A tryptophan, flanked by an arginine and a nearby phenylalanine, marks one end of this site on the GlcG protein from Nitratireductor. From there the site runs across a largely hydrophobic helical surface to the target's N-terminal strand. The binder is a 64-residue minibinder. Every structure and outcome here reflects a computer prediction of the interface, not an experiment.

Target sequence: MNSVTNIDLETTIRLLGLCAERAGEIGVAMSFSVVDTAGHPVAIHRMDGAGWATLGFAQGKATAAAAMRMPSADLGTRWKDFPALTTAATVLNNGHFVPLPGGFPLKVDGVVVGAIGASGGTGAQDADACLTGIAKLGGLDPQQ

Starting binder: VVREVDDSEDPEARLKRKRNRALRALFDKFMKKGTEPSDEQVREFLRRVAEMDDDDDDDDEDLF

Modelled complex:
């Protein structure tokens, strides 16, 4: 029997709400996407006023973090001089691979169970909203 | 917080995880080298990934 542990929907909805609350405190309308360990969407949360393109960017950041099991900003830093690797990753993920700040793997007891991504602010604002939501939620491993 | 999923009941997800494991292995290899894969190496990688299926446990060991 092969089993995989994924974030559940109830936790996803709570996380998205907490991240959106933080984006509101910052004064920025964002989109958020949570994906499972295969990079398949669990839920998407587009705040009123967030531009339509923010949905795709949030999903791409989440998918990249899930695929590579590291923050999407770290991917951007490590892969900046490796466009062939970035191209391969983008092809494999059907265009959903955005190695920019704002995507984070979600972990429980050291195991990746999904990922979240955000878009709509600066890279730092996108990351702030995700990290604040993760920290407030409880039950997920802390981000380093 | 989490739910357990029988991977055999979602072959698309199983294949996607398998392909992403291969991607991580490619990434690790060329990050250690400090150089890009050649065009031939990228084409070979993408061809092998396209030929993967979801039913072979022994092939997963060869990808690591």

The binder's opening strand pairs with the target's, and its two helices cover the hydrophobic surface. Each design is compared with the baseline, the best binder so far.

Should A13I/F27W/L46R be avoided? Yes, predicted binding drops sharply. In the baseline, Ala13 grazes the target, Phe27 rests on the target's Met68, Trp79 and Leu85, and Leu46 meets its Val91. The new design has no reliable pose. Added bulk or a charge on a greasy surface could be responsible.

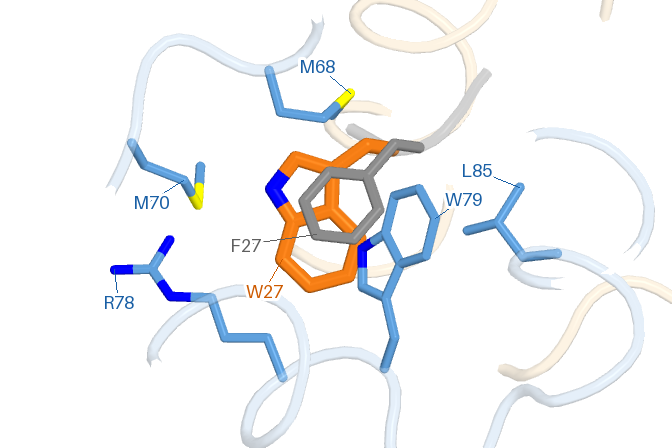
F27W near the target's Met68, Trp79 and Leu85, with the old side chain gray, the new one orange and target residues blue. Dashes in these pictures mark polar contacts in a single prediction; the text follows the consensus of the predictions, so the two can differ.

Does V2H strengthen binding? No, predicted binding gets weaker, and the pose becomes uncertain. Val2 lies against the target's Thr5, Asn6 and Val113. Histidine is larger, more polar and less inclined to form strands, so it probably fits this spot poorly.

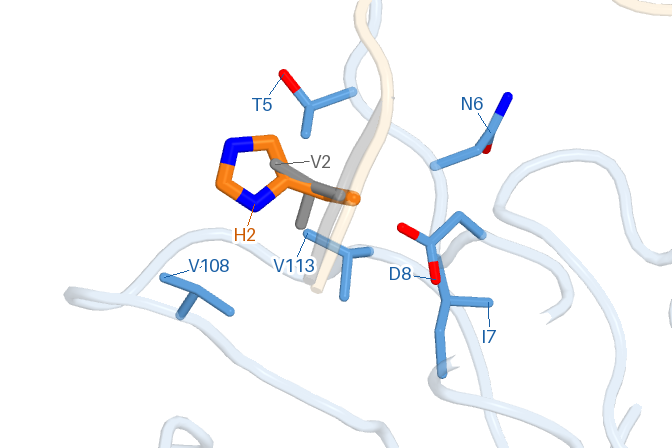
V2H near the target's Thr5, Asn6 and Val113.

Is R3Q/R19F/E36Q expected to increase affinity? No, a large decrease is expected. Arg3 pairs with the target's Asn6 through the backbone, Arg19 brushes its Leu92, and loop residue Glu36 hydrogen-bonds to the backbone of its Ala84 and Leu85. No dependable pose remains to show which change matters.

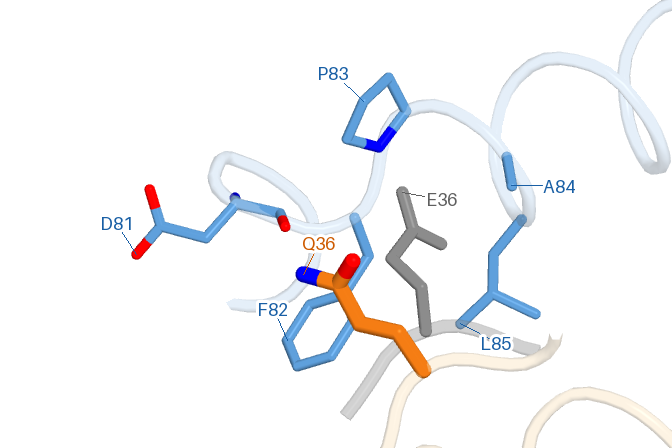
E36Q, overlaid on the earlier pose, near the target's Phe82, Ala84 and Leu85.

What does A13G/R14A/E36D do to affinity? It raises predicted affinity, and this design becomes the baseline. Positions 13 and 14, in the first helix, still make little or no contact. The binder's Asp36 keeps the glutamate's hydrogen bonds, while Val42 gains the target's Ala84 and Ala88. A shorter acid may draw the binder closer, though the changes are not tested separately.

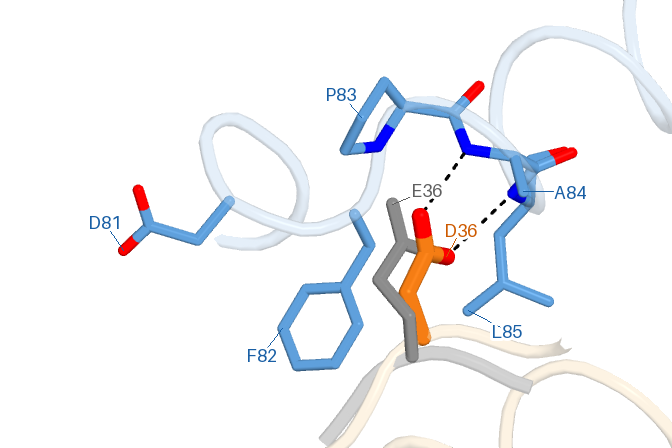
E36D near the target's Phe82, Pro83, Ala84 and Leu85.

Does G13P/F27L/F45Y make the binder bind better? No, it is predicted to bind far worse, with no trustworthy pose. Proline may disrupt the first helix, leucine reshapes the contact with the target's Trp79, and tyrosine adds a hydroxyl where Phe45 meets the target's Leu92. Any of these could contribute.

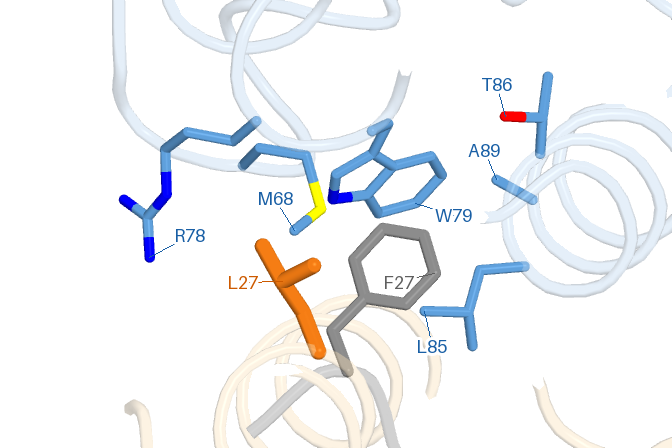
F27L near the target's Met68, Trp79 and Leu85.

Should V42I be avoided? Not necessarily; it is predicted to be neutral, so the baseline stays. In the second helix, Val42 touches the target's Ala84 and Ala88, whereas isoleucine keeps only Ala84. The extra carbon seems to add nothing.

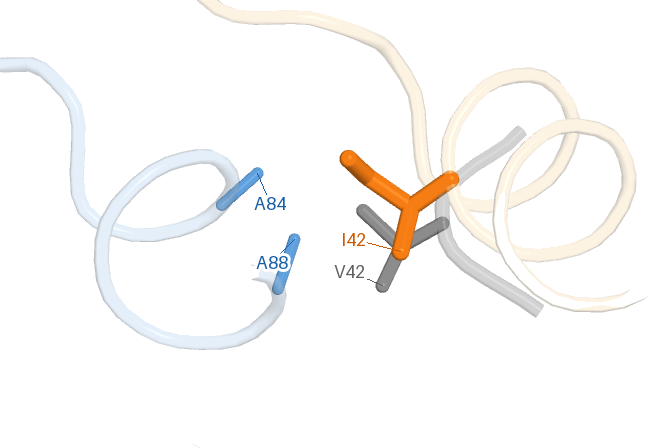
V42I near the target's Ala84 and Ala88.

Does V1W/G13A/K16R strengthen binding? No, modelled binding weakens. Trp1 keeps its backbone bonds and spreads over the target's Thr11 and Leu137 to Gly139. Ala13 still barely makes contact, and Arg16 keeps the bond to the target's Asn93 while reaching its Gly39 and His40. These added contacts do not explain the decline.

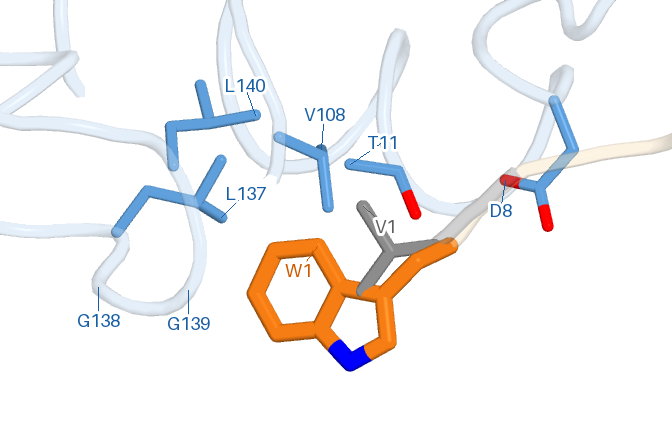
V1W near the target's Asp8, Thr11 and Gly139.

Is V1I/L23F/F30Y expected to increase affinity? No, a steep fall is expected. Ile1 trades a hydrogen bond to the target's Thr11 for packing, and Phe23 adds the target's Trp79 to leucine's contacts. However, Tyr30 and Leu26 lose the target's Leu85, and the binder's Asp36 loses its Ala84. Bulkier residues may be prying the first helix away.

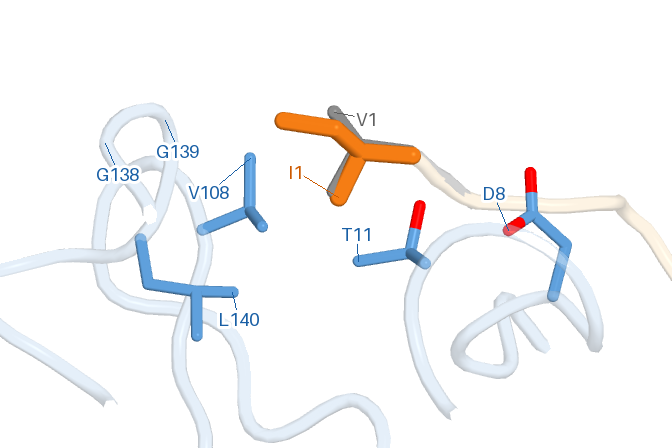
V1I near the target's Asp8, Thr11 and Gly139.

What does V2F/K16R/R17E do to affinity? It greatly reduces predicted affinity and leaves the pose unresolved. Val2 again gives way to a ring, and glutamate replaces the arginine lying along the target's Val4, Thr37 and Ala38. Both are plausible culprits, since Arg16 has already appeared in a design that holds its pose.

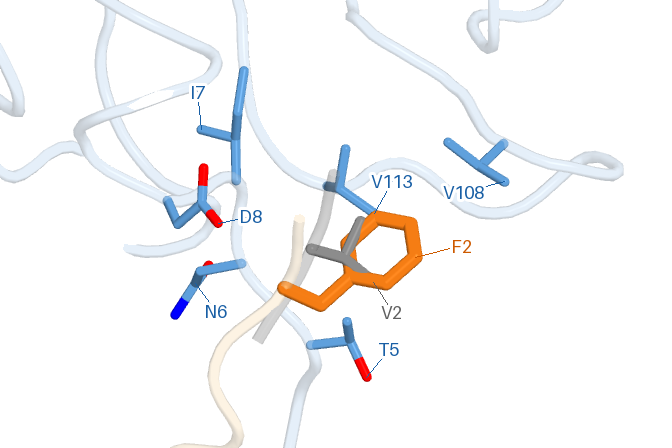
V2F near the target's Thr5, Asn6 and Val113.

Does V5K/M31G/D36E make the binder bind better? No, computed binding is worse. Lys5 preserves the strand pairing, but Gly31 gives up methionine's packing on the target's Phe82, and Glu36 loses the bonds to the target's Ala84 and Leu85. Glutamate makes those bonds in the starting binder, so its length alone cannot explain their loss.

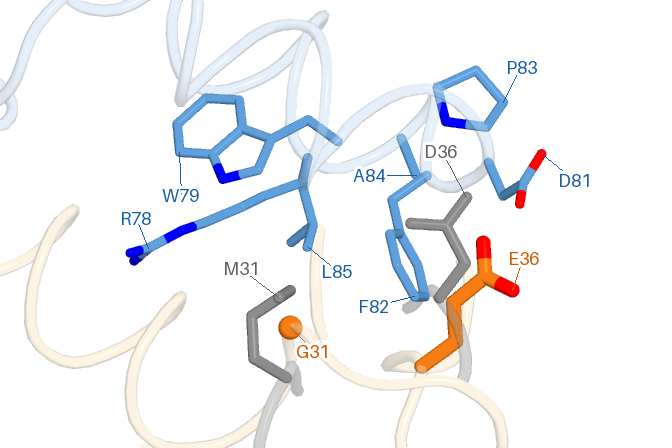
D36E and M31G near the target's Phe82, Ala84 and Leu85.

Should E4W/R17A/V49K be avoided? Yes, predicted binding plunges, and no convincing pose emerges. The changes remove Glu4's hydrogen-bonding side chain from the target's Ser3, shorten Arg17, and put a charge where Val49 meets the target's Leu92. Their separate costs are unknown.

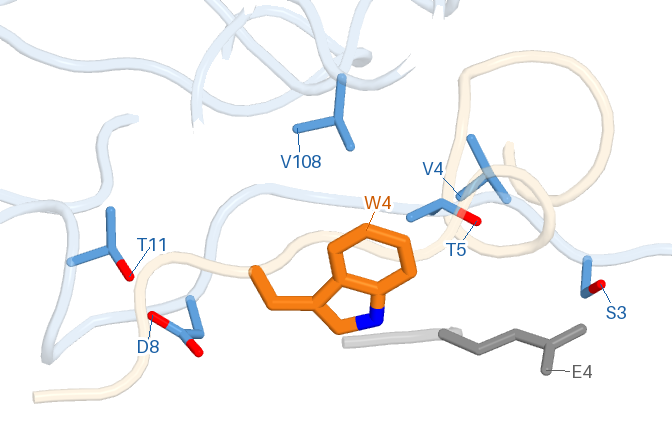
E4W, overlaid on the earlier pose, near the target's Ser3, Val4 and Thr5.

Does V1A strengthen binding? No, predicted binding stays about the same, and the baseline stands. Like valine, alanine hydrogen-bonds to the target's Asp8 and Thr11 through its backbone, which probably matters more than its side chain.

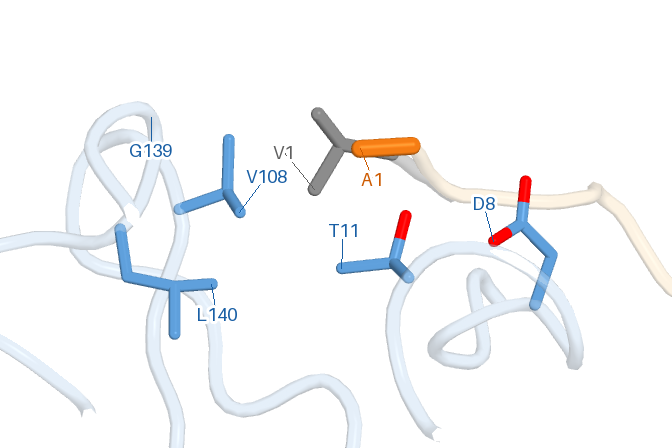
V1A near the target's Asp8 and Thr11.

Is M31E expected to increase affinity? Yes, an increase is expected, giving a new baseline. In the first helix, Met31 leans on the target's Phe82. Glutamate instead forms a salt bridge with the target's Arg78 and touches its Trp79. This change stands alone, so pairing opposite charges is the likely reason for the gain.

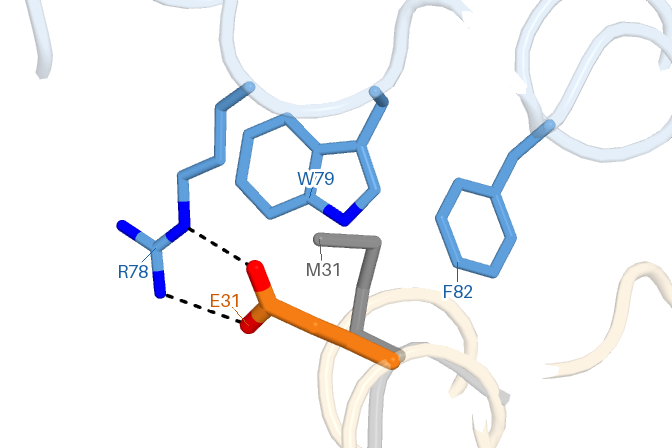
M31E near the target's Arg78, Trp79 and Phe82.

What does D6P/R19K/F27A do to affinity? It raises predicted affinity, and all three changes carry forward. Pro6 only skims the target's N-terminus, and Lys19 stays on its Leu92. Ala27 keeps the target's Trp79 and Leu85 but releases its Met68 and Ala89. Meanwhile, Asp28 gains a salt bridge to the target's Arg78, and Glu31 hydrogen-bonds to its Trp79. Removing the ring may let the helix settle closer, although F27A is never tested alone.

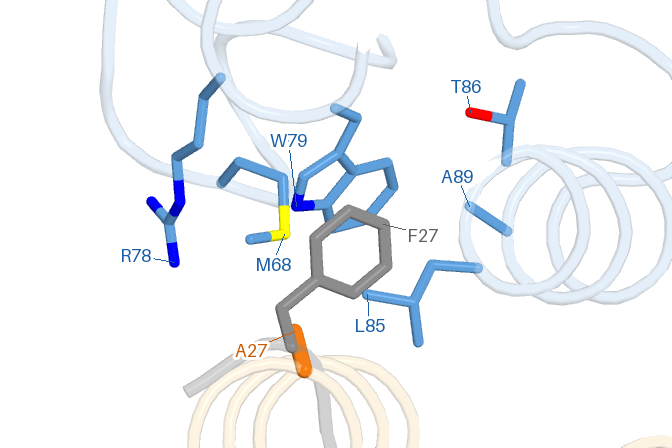
F27A near the target's Met68, Arg78, Trp79 and Leu85.

Does V5I/E12A/K16Q make the binder bind better? No, modelled binding is about the same, so the baseline holds. Ile5 keeps the strand pairing and adds the target's Asn6, while position 12 remains peripheral. Gln16 retains the bond to the target's Asn93 and adds one to its Leu92 backbone, suggesting that position 16 needs no charge.

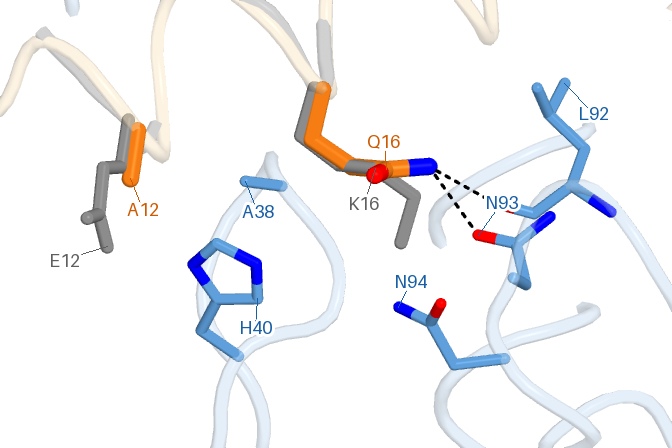
K16Q and E12A near the target's Ala38, His40, Leu92 and Asn93.

Should D7N/E31Q/L46A be avoided? Yes, predicted binding drops. Asn7 keeps aspartate's contacts with the target's Asn2. Gln31 still hydrogen-bonds, but neither it nor Asp28 forms a salt bridge with the target's Arg78, and Ala46 loses the target's Val91 and Leu92. Lost charge pairing and lost packing may both contribute.

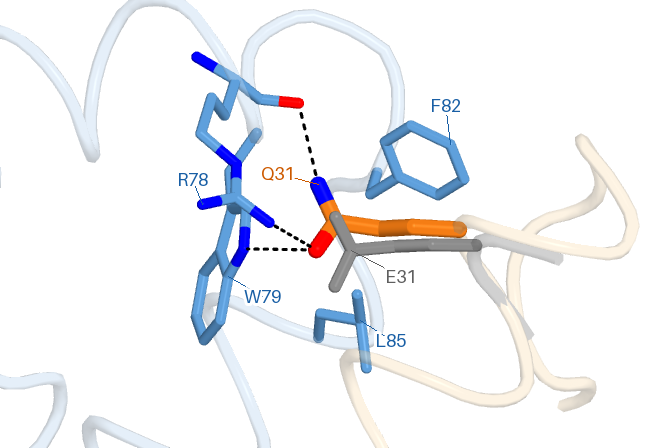
E31Q near the target's Arg78, Trp79 and Phe82.

Does K19R/R24M/L46G strengthen binding? No, predicted binding gets weaker. Arg19 stays on the target's Leu92. Met24 removes a positive charge beside the target's Arg69, but also a hydrogen bond to its Ala67 backbone. Gly46 abandons the target's Val91 and Leu92 and may loosen the second helix. These losses seem to outweigh any relief from repulsion.

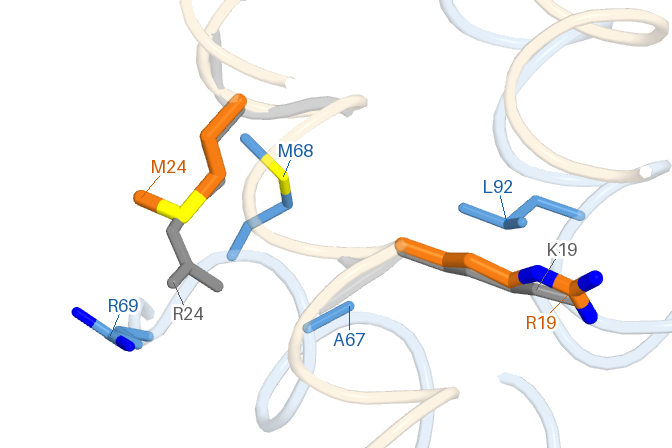
R24M and K19R near the target's Ala67, Met68, Arg69 and Leu92.

The best design carries D6P/A13G/R14A/R19K/F27A/M31E/E36D. It is predicted to bind far better than the start, with a confidently modelled interface.

Final binder: VVREVPDSEDPEGALKRKKNRALRALADKFEKKGTDPSDEQVREFLRRVAEMDDDDDDDDEDLF

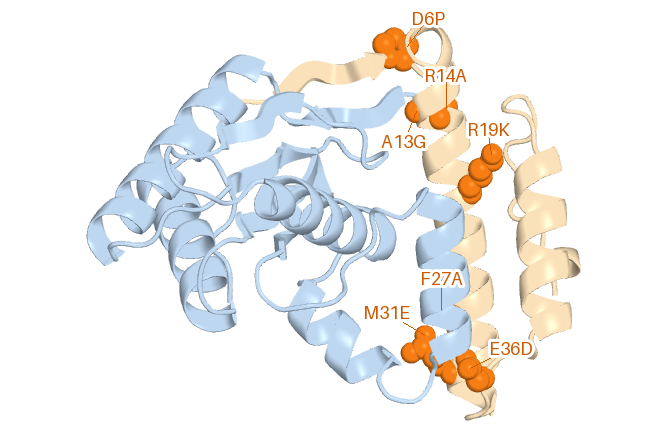
The final complex, with the target pale blue, the binder pale orange and side chains that differ from the start as orange spheres.

The predictions favor a binder that pairs with the target's N-terminal strand, keeping a compact valine at position 2, and that offers acids to the target's Arg78. Glu31 has the clearest support, with Asp28 joining it when position 27 is small. They also favor a short acid at binder position 36, against the backbone of the target's Ala84 and Leu85.

Between these anchors, the favored designs cover the target's hydrophobic surface with Leu23, Leu26, Val42, Phe45, Leu46 and Val49. They keep Arg17, Arg24 and a hydrogen-bonding side chain at position 16. Rings at position 2 look best avoided. On weaker evidence from combined changes, so do added bulk at 23 and 27, neutralizing Glu31, and shrinking or charging the second helix's hydrophobic face.